Q: The target is membrane-anchored ubiquitin-fold protein 6 from Euphyllophyta: MAGEEDWIELKFRLADGTDIGPSKYNQSMTVSSLKEKLISQWPKDKENTPKTVNDMKLINAGKILENNRTLAESRLPVCELPGMIITMHIVLRLPTLDKKSEKLQNDPPMKNRCVCTIL

The starting design is a 93-residue minibinder: NPSRFMRRIINRMIKNIIFSLFFVMAELLENMEEIRHSPISRIKRRASLRRYKREMRNLARELARLLLKQGEPASKVYYMLRRVEKMLKKIQN

Where do the two meet?

A: Binder helix 1 runs from the target's loop residues L81 and M84, past A61 and G62, and across a strand surface bearing K57, I59, H89, V91 and R93. The binder's next loop and helix 2 reach target A15 and the stretch from L94 to D98. All the structures and binding effects here are computed predictions, not measurements.

Q: Does the binder edit H37V hurt or help binding?

A: It hurts badly, by prediction. H37, late in helix 1, has no stable contact with the target, yet with valine the binder cannot be placed reliably. A beta-branched side chain may suit this end of the helix poorly, but the contacts offer no explanation. The starting design remains the incumbent, the best so far.

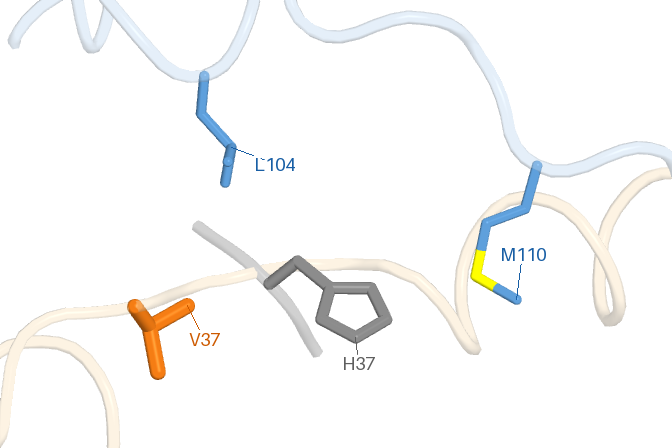
H37V is overlaid on the earlier pose near target L104 and M110, with the old side chain gray, the new one orange and target residues blue. Each close-up shows one of several predicted models, with close polar atoms joined by dashes; some don't hold up in repeat predictions, and the text doesn't count them.

Q: Is the P39W variant worse at binding than the incumbent?

A: Yes, it is predicted to be far worse. P39 lies in the loop after helix 1 and has no lasting hold on the target. The tryptophan variant has no dependable binding arrangement, perhaps because such a large ring is hard to accommodate in this loop.

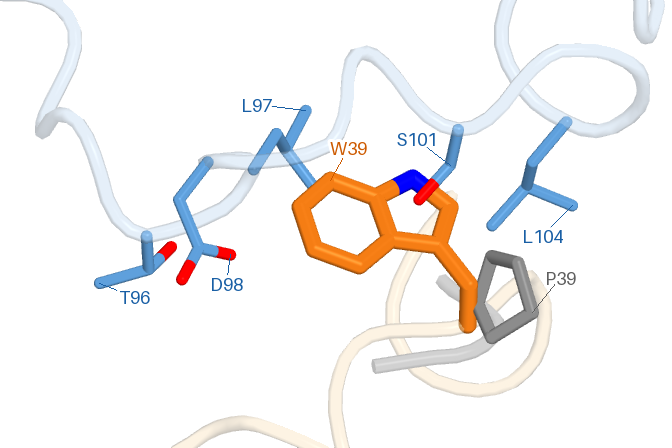
P39W is overlaid on the earlier pose near target T96, L97, D98, S101 and L104.

Q: Is F22D harmful or helpful to the complex?

A: Very harmful, as modelled. F22 in helix 1 makes no consistent target contact, but aspartate leaves the binder's position uncertain. A charged residue that forms helices poorly could disturb the binder's own packing when it replaces an aromatic ring.

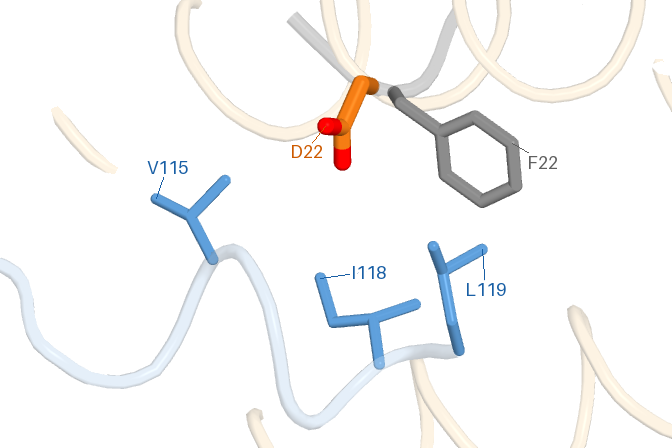
F22D is overlaid on the earlier pose near target V115, I118 and L119.

Q: Would you keep the F19A variant or drop it?

A: Keep it; predicted binding improves, and it becomes the incumbent. Both phenylalanine and alanine at this helix 1 position only graze target G62. The ring seems to add little, and alanine may favor the helix. The gain comes despite the loss of salt bridges from binder K44 to target D98 and binder E62 to target R13.

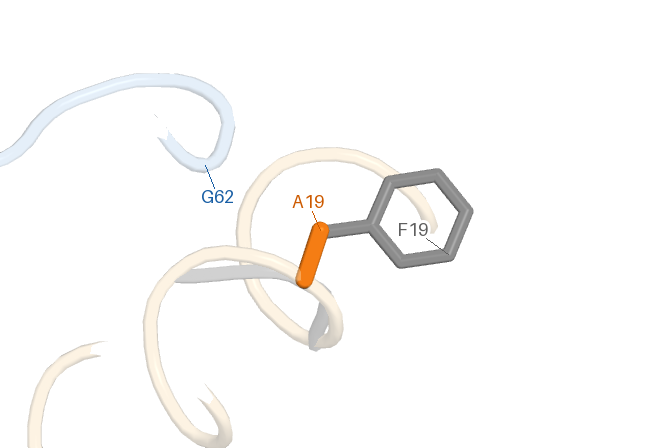
F19A is shown beside target G62.

Q: Does M80R hurt or help binding?

A: Neither, in the prediction, so the incumbent stands. In helix 3, methionine rests against target I118, whereas arginine rests against L119, and binder R83 gains a hydrogen bond to the I118 backbone. These contacts are at the target's very C-terminus, where flexibility may limit their worth.

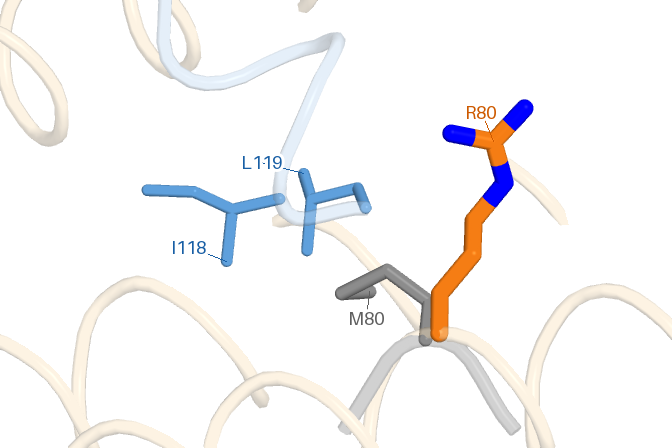
M80R is shown with target I118 and L119.

Q: Is the R36Y variant a worse binder than the incumbent?

A: Yes, its computed binding is worse. R36 in helix 1 brushes target M110, while tyrosine finds no regular partner. Binder E62 regains its salt bridge to target R13, but binder Y52 loses its hydrogen bond to the backbone of target L94. The cost may be indirect, and these shifts do not establish its cause.

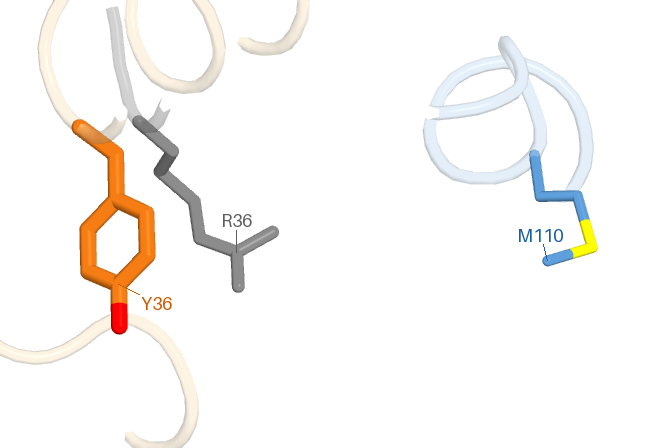
R36Y is shown near target M110.

Q: Is L21F harmful or helpful to the complex?

A: Harmful, by a large predicted margin. L21 in helix 1 sits against target H89, and with phenylalanine no convincing complex emerges. The larger, rigid ring probably fits poorly between the helix and the target's strand.

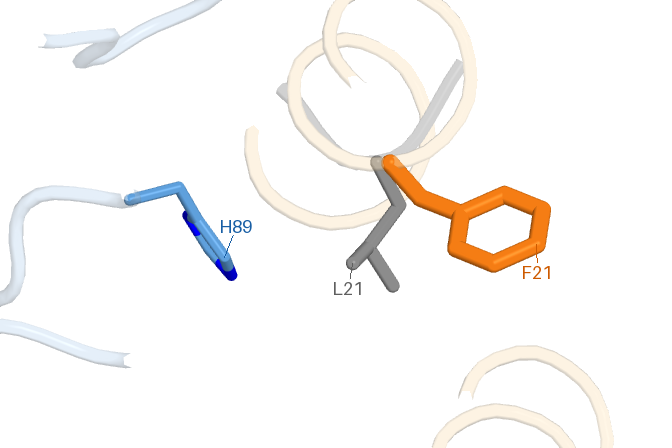
L21F is overlaid on the earlier pose beside target H89.

Q: With F19A in place, would you keep P39W or drop it?

A: Drop it; predicted binding again suffers severely. In this incumbent the loop proline lightly touches target S101 and L104, and tryptophan once more leaves the binder without a reliable placement. Losing such faint contacts seems too little to explain the result.

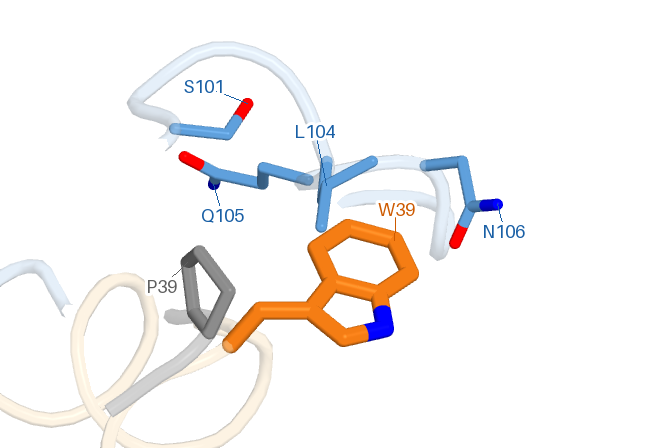
P39W is overlaid on the earlier pose near target S101, L104, Q105 and N106.

Q: Say whether E27W hurts or helps binding.

A: It is predicted to hurt greatly. E27 in helix 1 lies against target K57, I64 and V91 and forms a salt bridge with K57. Tryptophan keeps those neighbors and adds target D107, P108 and P109, but it cannot pair with the lysine's charge, and binder V24 loses contact with target I59. The added surface apparently cannot make up for the charge pair and the close fit beside it.

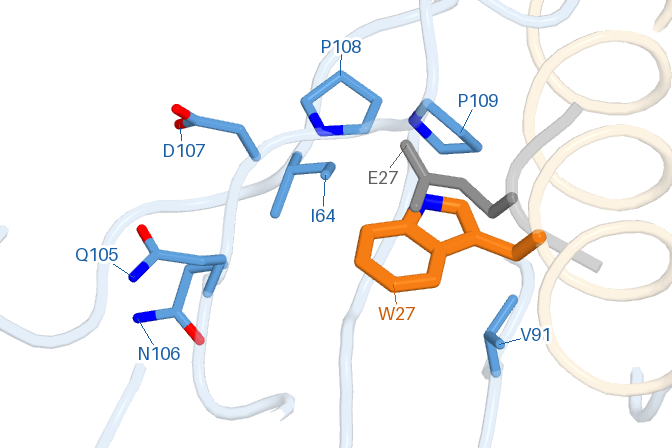
E27W is shown with target I64, V91 and the stretch from Q105 to P109.

Q: Is the L29A variant worse at binding than the incumbent?

A: No, the predictions are comparable, and the edit is not carried forward. L29 in helix 1 leans on target C114. Alanine gives that up, while binder E62 recovers its salt bridge with target R13. Either the C114 contact matters little or the two changes offset each other.

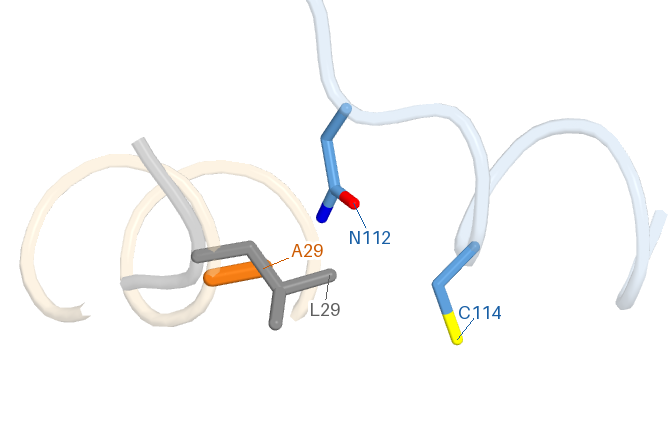
L29A is shown near target N112 and C114.

Q: Is V24L harmful or helpful to the complex?

A: Very harmful, according to the prediction. V24 in helix 1 nestles among target I59, H89 and V91, and the leucine variant has no well-defined binding position. Both side chains are hydrophobic, so shape is the likely problem: leucine reaches farther and may push the helix off the strands.

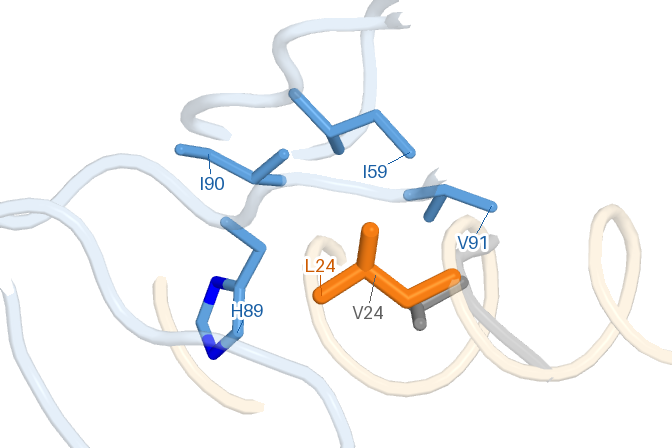
V24L is overlaid on the earlier pose among target I59, H89, I90 and V91.

Q: Would you keep the I17E variant or drop it?

A: Keep it; predicted binding improves greatly, making I17E/F19A the incumbent. I17 in helix 1 only skims target H89, whereas glutamate lies against it and forms a hydrogen bond. A carboxylate can accept a hydrogen bond from the histidine ring, which plausibly drives the gain.

The interface also shifts. Binder L28 now meets target A15 and binder E55 meets target D16, while binder L21 leaves H89 and binder Y52 loses its hydrogen bond to target L94.

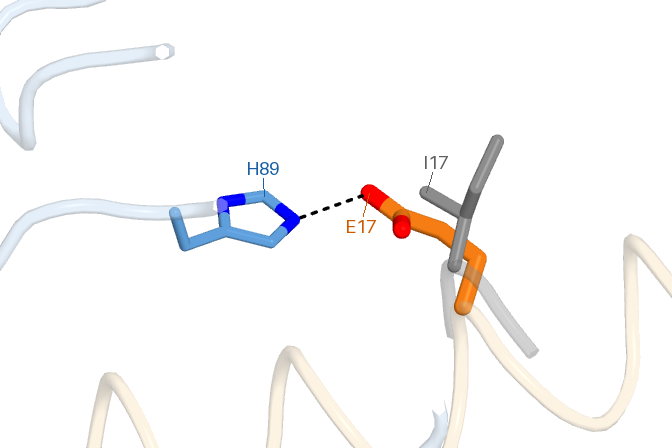
I17E is shown beside target H89.

Q: Does F23V hurt or help binding?

A: It helps, as modelled, and the incumbent becomes I17E/F19A/F23V. At this helix 1 position, valine touches target I59, G62 and I64 just as phenylalanine does, and binder E27 regains contact with I64. The smaller side chain may let the helix settle more comfortably against the target's loop.

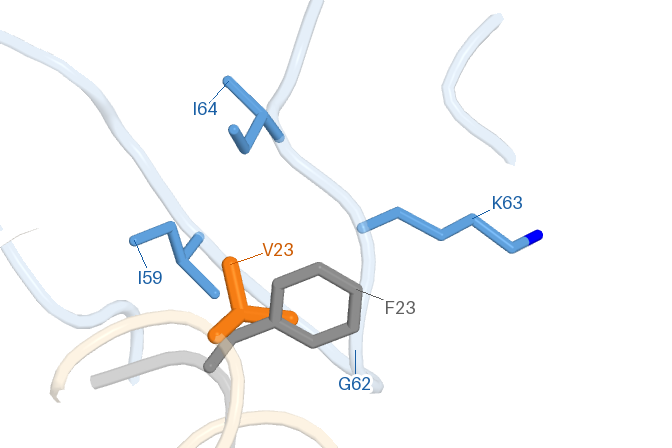
F23V is shown with target I59, G62, K63 and I64.

Q: Is the E55D variant a worse binder than the incumbent?

A: No, their computed binding is similar, so E55 stays. Either acid in helix 2 contacts target A15 and D16. With the shorter aspartate, binder Y52 hydrogen-bonds to the backbone of target L94 and binder R54 forms a salt bridge with target E47, but these additions bring no evident benefit.

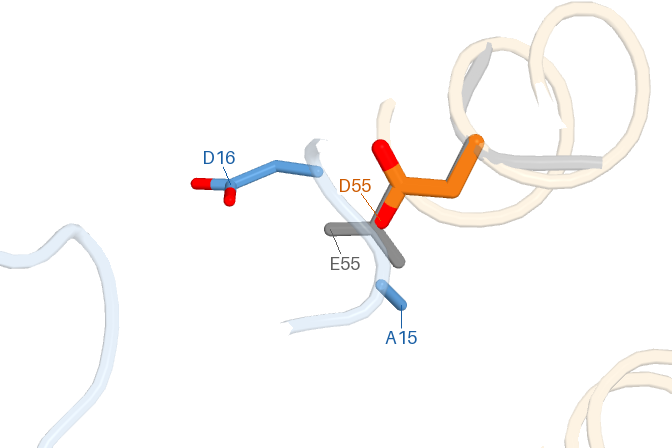
E55D is shown near target A15 and D16, with the old binder overlaid on the new pose.

Q: Is S41F harmful or helpful to the complex?

A: Neither; it is predicted to be roughly neutral and is set aside. S41 in the binder's loop hydrogen-bonds to target D98, while phenylalanine lies against target L94, and binder I40 picks up target S101. This may be an even trade of a polar contact for nonpolar packing.

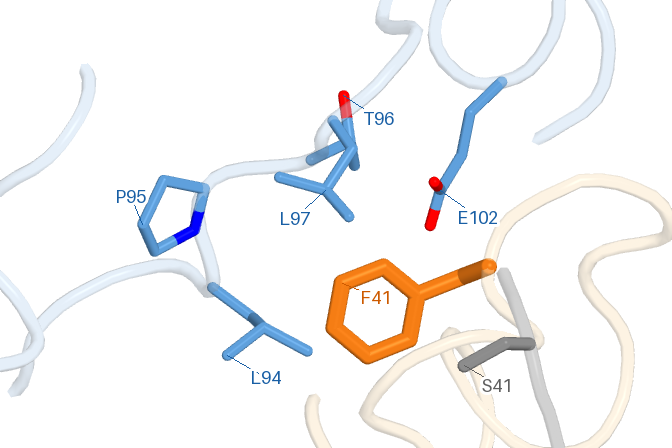
S41F is shown near target L94, P95, T96, L97 and E102, with the old binder overlaid on the new pose.

Q: Would you keep the A74E variant or drop it?

A: Either way; predicted binding doesn't shift, and the incumbent retains alanine. Neither residue at this helix 3 position engages the target consistently, so the new charge presumably has nothing there to attract or repel.

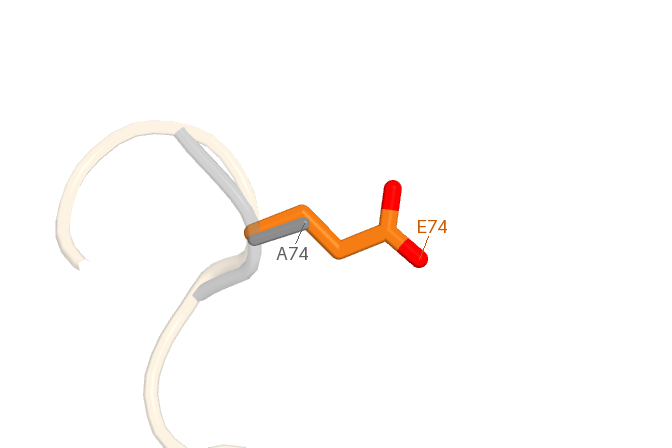
A74E is shown with the old binder overlaid on the new pose and no target residue close enough to draw.

Q: Say whether I40L hurts or helps binding.

A: Neither, by prediction, so I40 stays. This loop isoleucine makes glancing contact with target T96, L97 and D98, while leucine sits more firmly on T96. The two are alike in size and hydrophobicity, and the loop seems to accept either branching pattern.

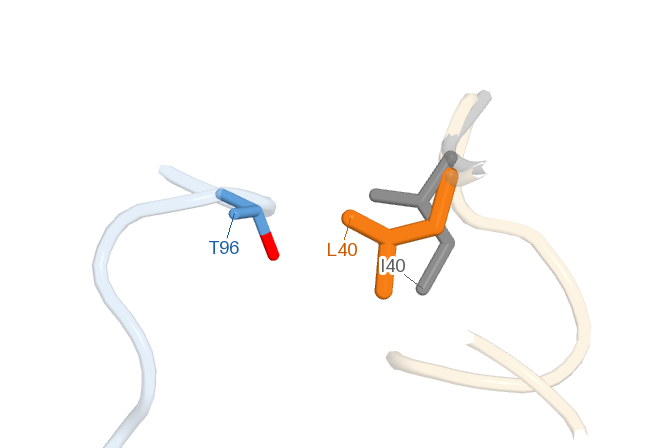
I40L is shown beside target T96, with the old binder overlaid on the new pose.

Q: Is the S41N variant worse at binding than the incumbent?

A: No, they are comparable as modelled, and serine remains. Asparagine loses the loop's hydrogen bond to target D98 and finds no stable replacement. Since phenylalanine also gives up that bond without a penalty, it appears dispensable.

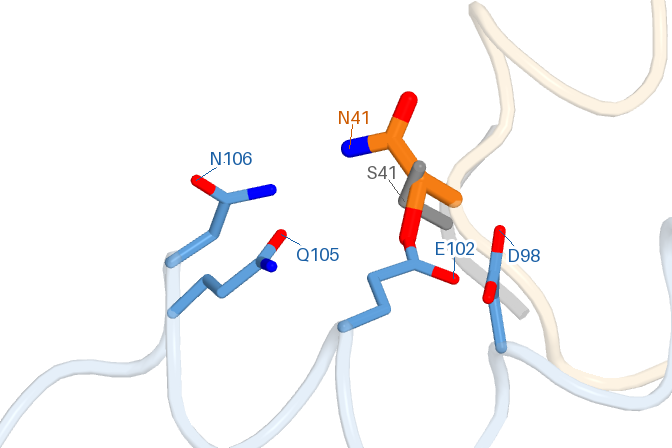
S41N is shown with target D98, E102, Q105 and N106.

Q: Is P39Y harmful or helpful to the complex?

A: Neither; the computed effect is about neutral, and the incumbent is unchanged. The loop proline now grazes target K99, and tyrosine grazes target E102. So this position does not strictly need proline or exclude aromatic rings. Tyrosine may fit more easily than tryptophan, or I17E/F23V may make the design more forgiving; these variants cannot separate the two explanations.

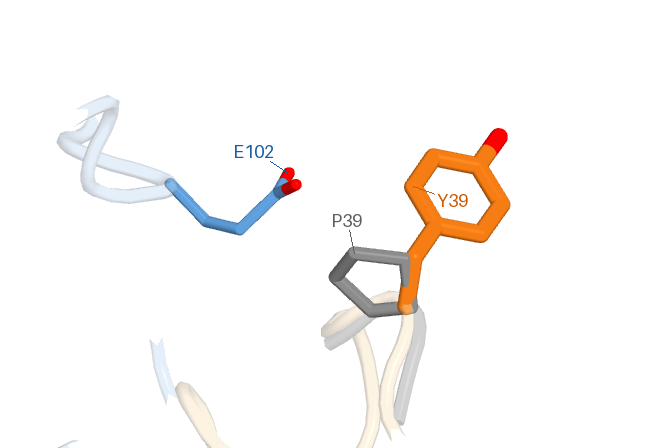
P39Y is shown near target E102, with the old binder overlaid on the new pose.

Q: Which design ranks best overall?

A: The I17E/F19A/F23V variant, which has a confidently modelled interface and is predicted to bind far better than the start. Its sequence is: NPSRFMRRIINRMIKNEIASLFVVMAELLENMEEIRHSPISRIKRRASLRRYKREMRNLARELARLLLKQGEPASKVYYMLRRVEKMLKKIQN

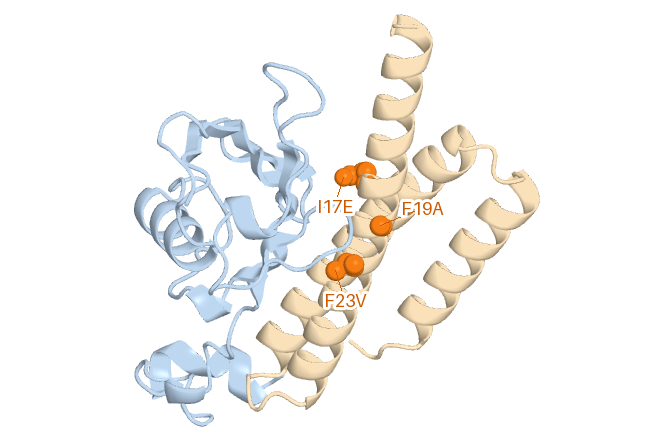
The whole complex shows the target in pale blue and the binder in pale orange, with the I17E/F19A/F23V side chains as orange spheres.

Q: What does this target want from a binder?

A: The predictions favor a helix fitted closely to the target's strands, with compact hydrophobic residues between well-placed acids. On the binder, that means glutamate at 17 to hydrogen-bond with target H89, valine at 23 against target I59, G62 and I64, valine at 24 against target I59, H89 and V91, and glutamate at 27 to pair with target K57. At the edge, position 19 does better with alanine than phenylalanine.

Other modelled contacts extend this face, though no variant tests them. Binder M6, I9 and M13 supply hydrophobic packing around target L81 and M84. Binder S20 and N31 hydrogen-bond to the target's backbone, and binder R12 and E34 pair with target E80 and R93, respectively.

The predictions disfavor added bulk along the central face, as in L21F, V24L and E27W. They also go against F22D, R36Y, H37V and P39W, so a residue with little target contact is not automatically free to change. Binder positions 29, 40, 41, 55, 74 and 80 tolerate the edits tried without benefiting, even when new contacts appear. The predicted gains lie in helix 1, with a polar partner for target H89 and smaller side chains beside target G62.